Designing a minibinder for a bacterial putative intracellular protease/amidase

The starting design is a helical minibinder of 86 residues with no reliably modelled position on its target, a putative intracellular protease/amidase from bacteria.

Target sequence: MKILFVLTSHDKLGDTGKKTGFWIEEFASPYYNLLDKGAEITLATPKGGAAPIDPSSDTPSASTEATERFKKDTVAQNKIKNTKVLSTINADEFDAVFYPGGHGPLWDLANDKNSIALIEQFNAQQKPIAFVCHAPAALKNVKGIDKRTPLVHGKKVTGFTNSEEAAVQLTEVVPFLVENMLIENGGMYSNEADWAAYAVQDGNLITGQNPASSELVAEKLLAALN

Starting design: MTAEERDDESVRFIFAYLEAILPEDGDVSDPSALLGGGIFAFFTGLAALLSRAKSEEARERYRAAMREVSRKIQRYQRRYERRYLQ

Here is the predicted structure of the unmutated complex.
Amino acid sequence: MKILFVLTSHDKLGDTGKKTGFWIEEFASPYYNLLDKGAEITLATPKGGAAPIDPSSDTPSASTEATERFKKDTVAQNKIKNTKVLSTINADEFDAVFYPGGHGPLWDLANDKNSIALIEQFNAQQKPIAFVCHAPAALKNVKGIDKRTPLVHGKKVTGFTNSEEAAVQLTEVVPFLVENMLIENGGMYSNEADWAAYAVQDGNLITGQNPASSELVAEKLLAALN
Amino acid sequence: MTAEERDDESVRFIFAYLEAILPEDGDVSDPSALLGGGIFAFFTGLAALLSRAKSEEARERYRAAMREVSRKIQRYQRRYERRYLQ
Repeated sequence: MKILFVLTSHDKLGDTGKKTGFWIEEFASPYYNLLDKGAEITLATPKGGAAPIDPSSDTPSASTEATERFKKDTVAQNKIKNTKVLSTINADEFDAVFYPGGHGPLWDLANDKNSIALIEQFNAQQKPIAFVCHAPAALKNVKGIDKRTPLVHGKKVTGFTNSEEAAVQLTEVVPFLVENMLIENGGMYSNEADWAAYAVQDGNLITGQNPASSELVAEKLLAALN
Repeated sequence: MTAEERDDESVRFIFAYLEAILPEDGDVSDPSALLGGGIFAFFTGLAALLSRAKSEEARERYRAAMREVSRKIQRYQRRYERRYLQ
């Protein structure tokens, strides 16, 4: 099975002067879950080349078994530094797509024409499309098969909650709130308690709430491919 | 050492690190150190412990730890506001 991972190319956390990017756990947990089951994984970003890591995800406070494995894995590290340019990706070559979060996707992937078109292609082919944490931001401007109605309209979805964003004190920094965006697009939004592992699936659409949900999203994605 | 004792040491480590960057006493630095993924990392670490907890007593300890992280951040922010903002 061939799985595409789409990561953010965006590294600036608004006007704060701090860096952002993708969250290591949200990449590493799904990456190894799928890799250990024989998946071939391709990494792409809007700009190609090095995908920016949120520096806070590379700290002892954020350490997990998957992130520690990632730090020692020279193959995975090289893939992250040498991502394919998203515009060169053909959805026909892949069985599914996964978007790890971190705050970066809010700034680039939400409005990236190549990402939007790619998600619409995977959806039209009824292939699994999976997102965790802030990565559902990439669905903001994605239409369903009718090319008018948001893809998430009438679908069970989750994503990083307004209360979780408030807890990390970034409500006023982010360009939009993921929970609000999903609801405004007509999604049937649900969530668990802050930081609880929670993922939902509606047809081919799989969404997870937060970093702790990463393994659940990977498990649902793997199950959808069997 | 039990798995629970190991997890409780992880909580103490998280709070020691948090105190190092957001000290309760002394000078108050610009709270922009709270922005970005730093706060996110503290909650992610505690959530991982909560997800592995095997007793309701342990789960309540980790939920209480999450609440205390939130209170500590709020206290630090209020100290900064009193000193530099009004």

All structures here are computer models, and every effect on binding is predicted from them rather than measured. Each variant is compared with the template, the best design up to that point. Mutations are always in the binder, and target residues are identified as such.

Variant 1. With Tyr17Leu/Phe43Ile/Ala47Ser, predicted affinity decreases. The mutations remove aromatic rings from helices 1 and 3 and add a hydroxyl to helix 3. Neither design docks convincingly, so contacts cannot explain the result, and the starting design remains the template.

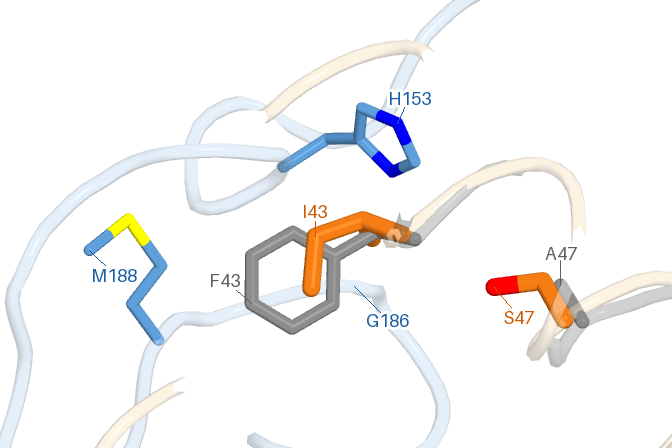
Phe43Ile/Ala47Ser near target His153, Gly186 and Met188, with the old binder laid onto the new pose; old side chains are gray, new ones orange and target residues blue. The close-ups each come from a single predicted structure, whose polar contacts are dashed; a bond that most other predictions lack is treated as absent in the text.

Variant 2. Thr44Ser raises predicted affinity and becomes the template. The binder now settles into a defined position, where Ser44 in helix 3 hydrogen-bonds to target Trp23 and lies against both that residue and target Pro211. Serine keeps threonine's hydroxyl but lacks its methyl group, which may let the helix approach more closely.

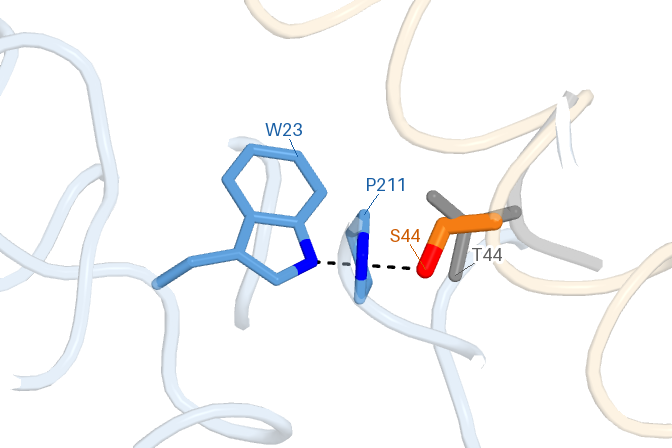
Thr44Ser with target Trp23 and Pro211.

Variant 3. Ile39Leu/Ser51Arg increases predicted affinity greatly, and both helix 3 mutations are kept. Leu39 rests against target Val168 and Gln169, as isoleucine did. Ser51 had no lasting contact, whereas the longer arginine reaches target Ala212, and Met66 in helix 4 now meets target Trp195. The broader interface plausibly helps, though this variant cannot divide the credit.

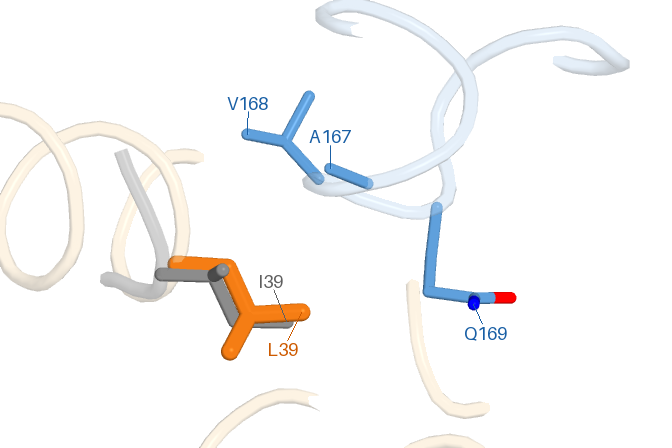
Ile39Leu with target Ala167, Val168 and Gln169.

Variant 4. Predicted affinity falls with Gly45Arg/Ile73Thr. Gly45 in helix 3 only grazed target Ser61, while arginine presses against it and hydrogen-bonds to the backbone of target Pro60, Ser61 and Ser63. Thr73 in helix 4 still meets target Gln169, with less nonpolar surface than isoleucine, but binder Ala41 loses its contact with target Ser56. New hydrogen bonds do not guarantee a gain, and the template is unchanged.

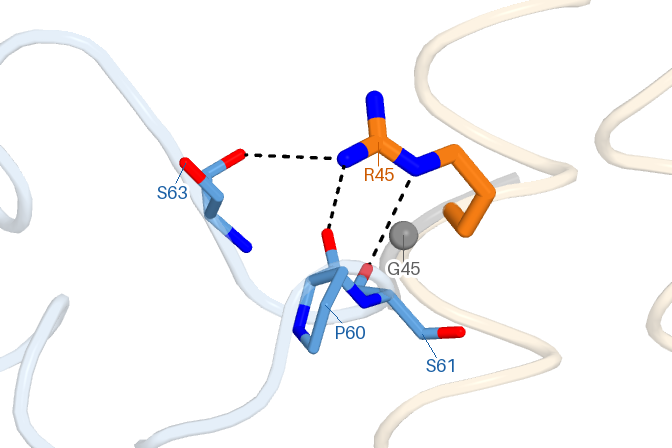
Gly45Arg with target Pro60, Ser61 and Ser63.

Variant 5. With Ser10Ile/Phe13Ser/Gly38Thr, predicted affinity rises, giving a new template. In helix 1, Ile10 brushes target Pro60 and Ser61 where serine made no regular contact, and Ser13 gives up phenylalanine's faint touch on target Ser61. Thr38 in helix 3 retains glycine's backbone hydrogen bond to target Ser56. Binder Gly37 now bonds to that serine through its backbone too, and binder Ala33 settles against target Thr16. The start of helix 3 may be better seated, but no single mutation can be credited.

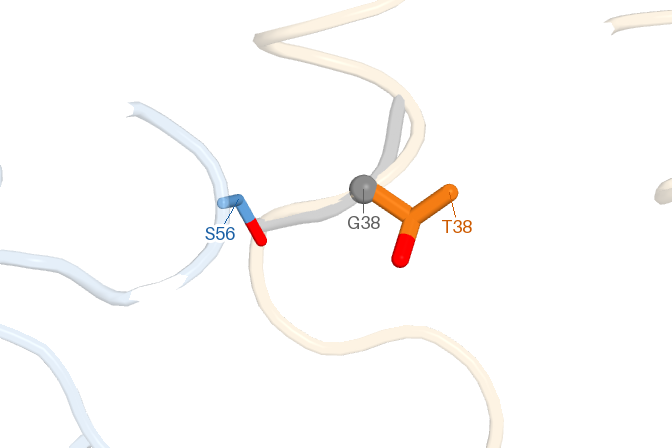
Gly38Thr with target Ser56.

Variant 6. Ser32Ala/Leu39Ile lowers predicted affinity sharply. In the template, Ser32 of helix 2 lightly touches target Thr16, Lys18, Gln169, Leu170 and Val173, while Leu39 lies against target Val168 and Gln169. With the hydroxyl gone and the branching at position 39 changed, the binder has no dependable placement. Either mutation could be responsible.

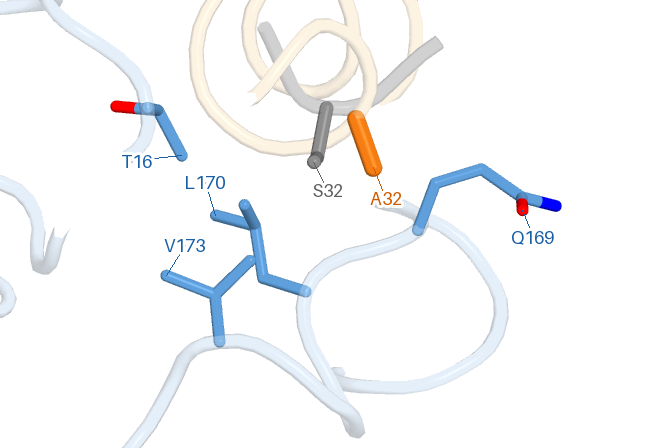
Ser32Ala laid onto the template's pose, with target Thr16, Gln169, Leu170 and Val173.

Variant 7. For Leu34Val/Leu39Ile, predicted affinity falls steeply, and the docking becomes uncertain. Leu34 in helix 2 only skimmed target Lys18, whereas Leu39 was seated against target Val168 and Gln169. Both replacements branch at the beta carbon, beside the backbone, which generally suits a helix less well than leucine does.

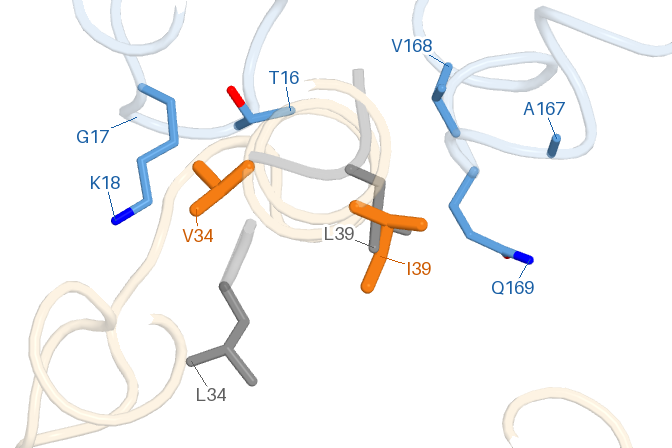
Leu34Val/Leu39Ile laid onto the template's pose, with target Lys18, Val168 and Gln169 among the neighbours.

Variant 8. Ile10Phe/Ala41Asp brings a large decrease in predicted affinity and leaves no reliable pose. Ala41 in helix 3 fitted against target Trp23 and Ser56, where aspartate would probably have to bury a charge. Phenylalanine also adds bulk where Ile10 brushed target Pro60 and Ser61, so the cause is unresolved.

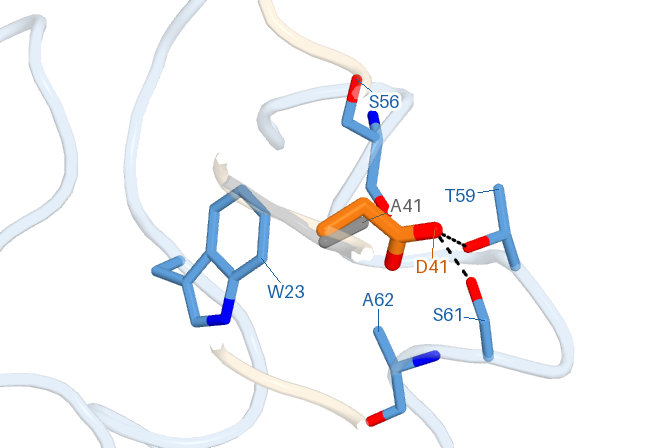
Ala41Asp with target Trp23, Ser56, Thr59, Ser61 and Ala62.

Variant 9. With Gly45Met/Ala47Glu, predicted affinity decreases greatly. Gly45 sat just beside target Ser61, and Ala47 lay against target Trp195. Putting long side chains, one of them charged, at these helix 3 positions may crowd the interface, and the model no longer places the binder with confidence.

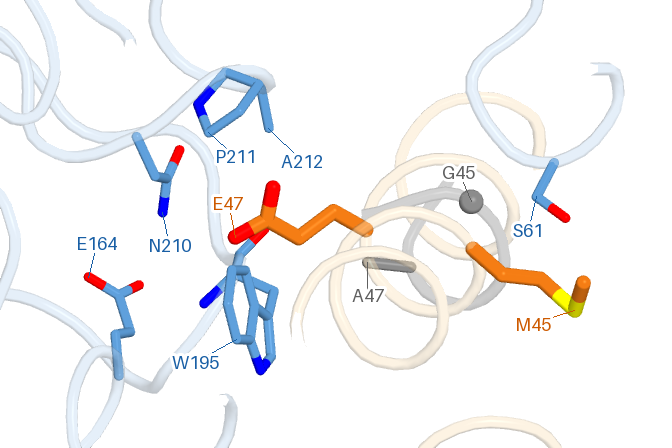
Gly45Met/Ala47Glu laid onto the template's pose, with target Ser61, Trp195 and neighbouring residues.

Variant 10. Ser32Arg/Leu34Met decreases predicted affinity. Arg32 trades serine's scattered light contacts for firmer packing against target Val173, and Met34 skims target Lys18 as leucine did. However, binder Ala33 leaves target Thr16, and binder Gly37 loses its hydrogen bond to target Ser56. A small shift around helix 2 may cost more than the new contact provides.

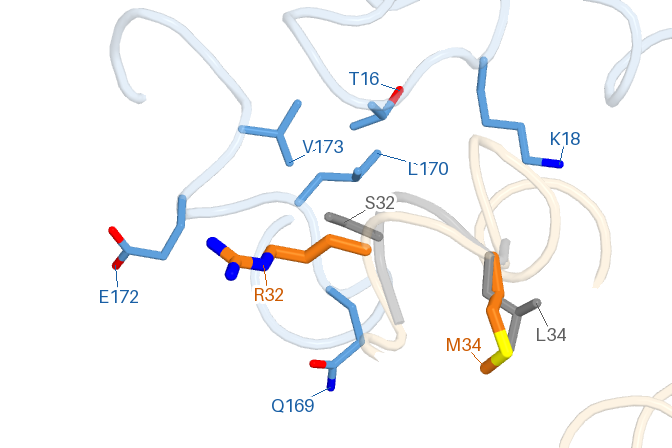
Ser32Arg/Leu34Met with target Thr16, Lys18, Val173 and neighbouring residues.

Variant 11. Predicted affinity falls sharply with Ile10Ser/Leu35Lys. Ser10 loses isoleucine's touch on target Pro60 and Ser61. In helix 2, Leu35 grazed target Lys18, and lysine does so too while brushing target Thr16 and Gln169, so like charges may repel. Binder Ser44 regains its earlier contacts with target Trp23 and Pro211, but the Ala33 packing and Gly37 hydrogen bond disappear from the binder.

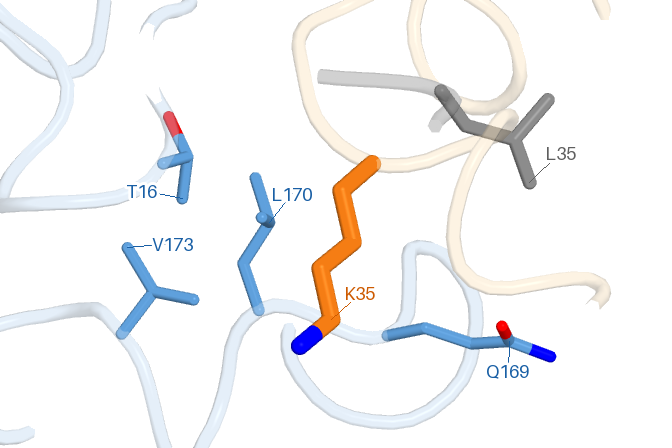
Leu35Lys with target Thr16, Gln169, Leu170 and Val173.

Variant 12. Leu34Val alone produces a large fall in predicted affinity, and the binder loses its defined position. This mutation could therefore account for variant 7 by itself. Leucine's marginal contact with target Lys18 hardly explains such an effect, so the shorter, beta-branched valine may instead disturb helix 2 or its packing within the binder.

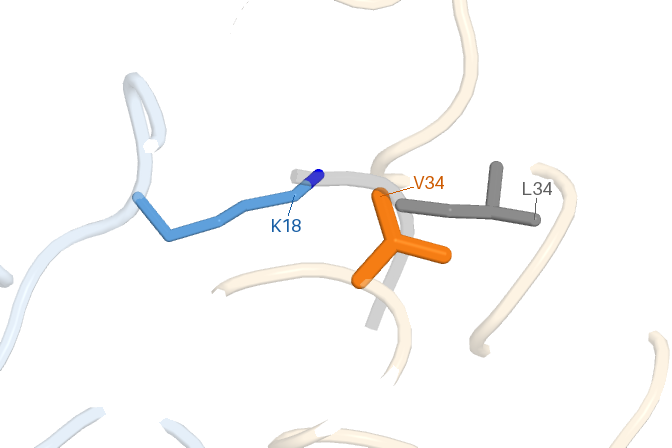
Leu34Val laid onto the template's pose, with target Lys18.

Variant 13. With Ala47Pro/Arg51Ser, predicted affinity falls a long way, and no convincing pose remains. In the template, Ala47 lies against target Trp195, while Arg51 hydrogen-bonds to that residue's backbone and meets target Ala212. Serine is probably too short to do either, and proline, which lacks a backbone amide hydrogen, may distort helix 3.

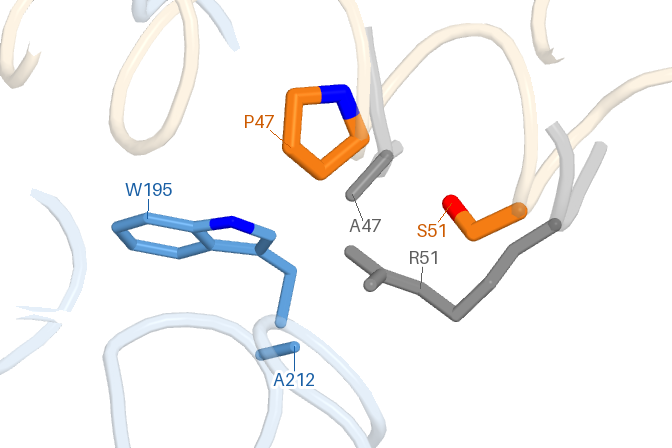
Ala47Pro/Arg51Ser laid onto the template's pose, with target Trp195 and Ala212.

Variant 14. Ser13Tyr lowers predicted affinity. Tyrosine lies against target Pro60 and Ser61, where serine had no consistent contact. Binder Leu35 also gains packing with target Thr16 and Lys18, and binder Ser44 with target Pro211. Yet the contacts of binder Ala33 with target Thr16 and binder Gly37 with target Ser56 are lost, suggesting that the ring nudges the binder into a less favorable seat.

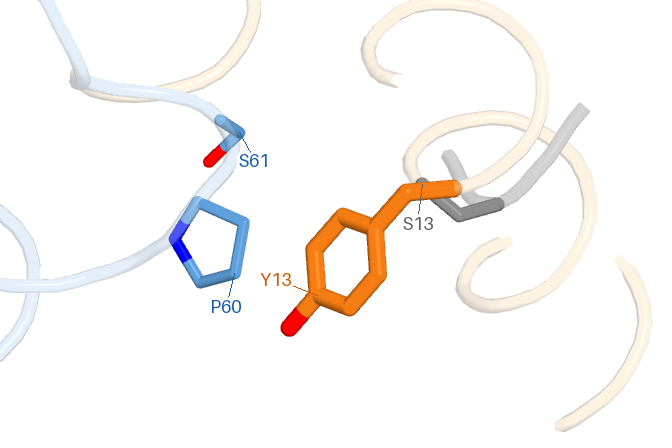
Ser13Tyr with target Pro60 and Ser61.

Variant 15. Ser32Glu/Leu35Arg causes a steep decrease in predicted affinity. Glu32 keeps faint contacts with target Thr16 and Lys18 but loses serine's with target Gln169, Leu170 and Val173. Arg35 grazes target Lys18 as leucine did, again bringing positive charges together. Binder Ser44 gains target Pro211, while binder Ala33 leaves target Thr16. Long, charged side chains seem poorly suited to this part of helix 2.

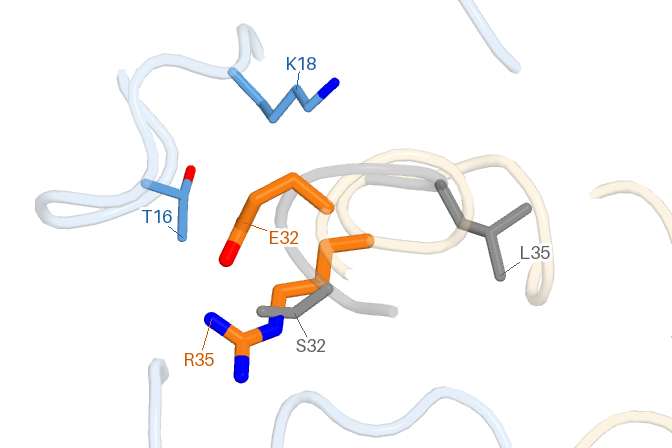
Ser32Glu/Leu35Arg with target Thr16 and Lys18, the old binder laid onto the new pose.

Variant 16. For Gly36Asn/Ala41Pro/Arg51Pro, predicted affinity decreases greatly. The binder adopts a different pose, in which none of the new residues holds a contact. Gly36, in the loop before helix 3, had lightly touched target Leu13, Lys18, Val168 and Leu170. Ala41 had met target Trp23 and Ser56, and Arg51 target Trp195 and Ala212. The prolines likely disrupt the helix, and asparagine may hinder the turn into it.

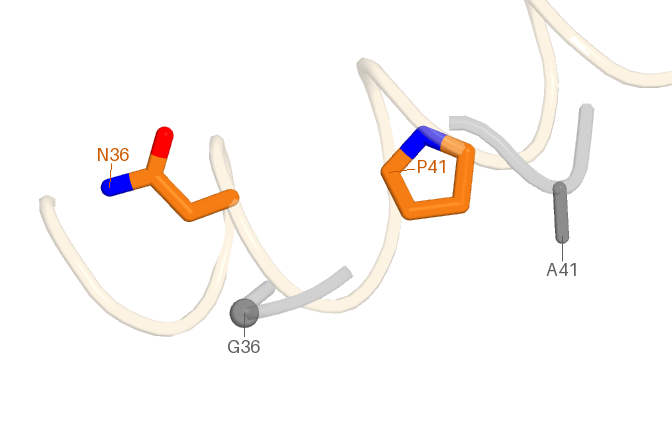
Gly36Asn/Ala41Pro with the old binder laid onto the new pose, where no target residue is near enough to draw.

Variant 17. Leu39Ile by itself makes predicted affinity fall sharply, with no dependable docking in place of leucine's fit against target Val168 and Gln169. The side chains are isomers, which points to shape or helix preference. Isoleucine did reach those target residues in variant 2, so its effect probably depends on the surrounding sequence. This result suggests that leucine contributed to the gain in variant 3.

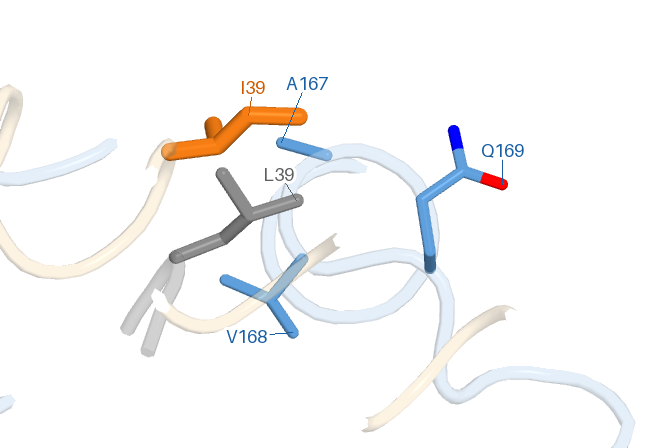
Leu39Ile laid onto the template's pose, with target Ala167, Val168 and Gln169.

Variant 18. With Ser32Ala alone, predicted affinity again falls greatly, and the pose becomes uncertain. Either mutation in variant 6 is thus sufficient for a large loss. Serine's light contacts around target Thr16 and Val173 offer little explanation. Its hydroxyl may help organize helix 2 within the binder, though the contacts do not show this.

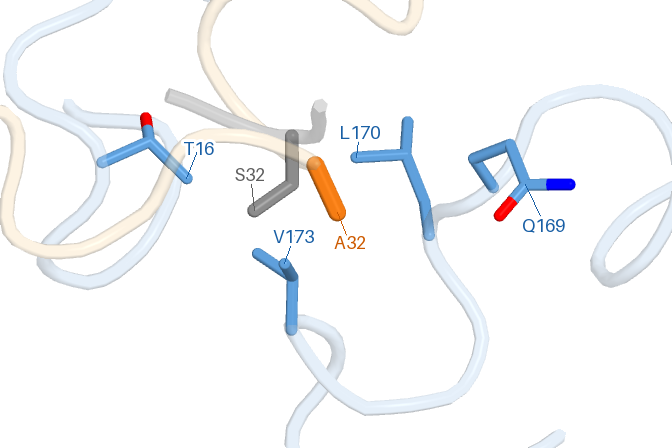
Ser32Ala laid onto the template's pose, with target Thr16, Gln169, Leu170 and Val173.

The best design overall is variant 5, carrying Ser10Ile/Phe13Ser/Gly38Thr/Ile39Leu/Thr44Ser/Ser51Arg. Its predicted affinity is far above that of the starting design, and its interface is modelled with confidence.

Final design: MTAEERDDEIVRSIFAYLEAILPEDGDVSDPSALLGGTLFAFFSGLAALLRRAKSEEARERYRAAMREVSRKIQRYQRRYERRYLQ

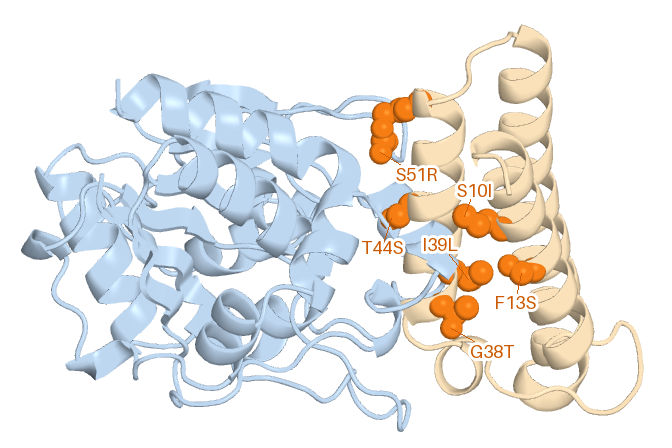
The final complex, with the target pale blue, the binder pale orange and the side chains that differ from the start as orange spheres.

The predictions favor an unbroken, largely nonpolar helix 3 as the core of the interface. Its Phe40, never mutated here, nestles among target Trp23, His103, Cys133, Phe160, Trp195 and Pro211. Binder Phe42 meets target Ser61, and binder Phe43 meets target Ala167 and Trp195. Position 39 prefers leucine against target Val168 and Gln169, and position 44 prefers serine to threonine. Small residues appear to suit positions 41, 45 and 47, and a long arginine position 51, although these were changed only in combinations.

Around that core, the favored arrangement keeps the backbones of binder Gly37 and Thr38 bonded to target Ser56, and binder Ala33 against target Thr16. In helix 4, nonpolar Met66 and Ile73 cover target Trp195 and Gln169, respectively. Binder Ser32 and Leu34 are worth keeping despite their faint contacts. The models argue against beta-branching at binder positions 34 and 39 and tyrosine at 13. More tentatively, they disfavor prolines or acidic residues on the binding face of helix 3, positive charge beside target Lys18, and added contacts that come at the expense of those with target Thr16 and Ser56.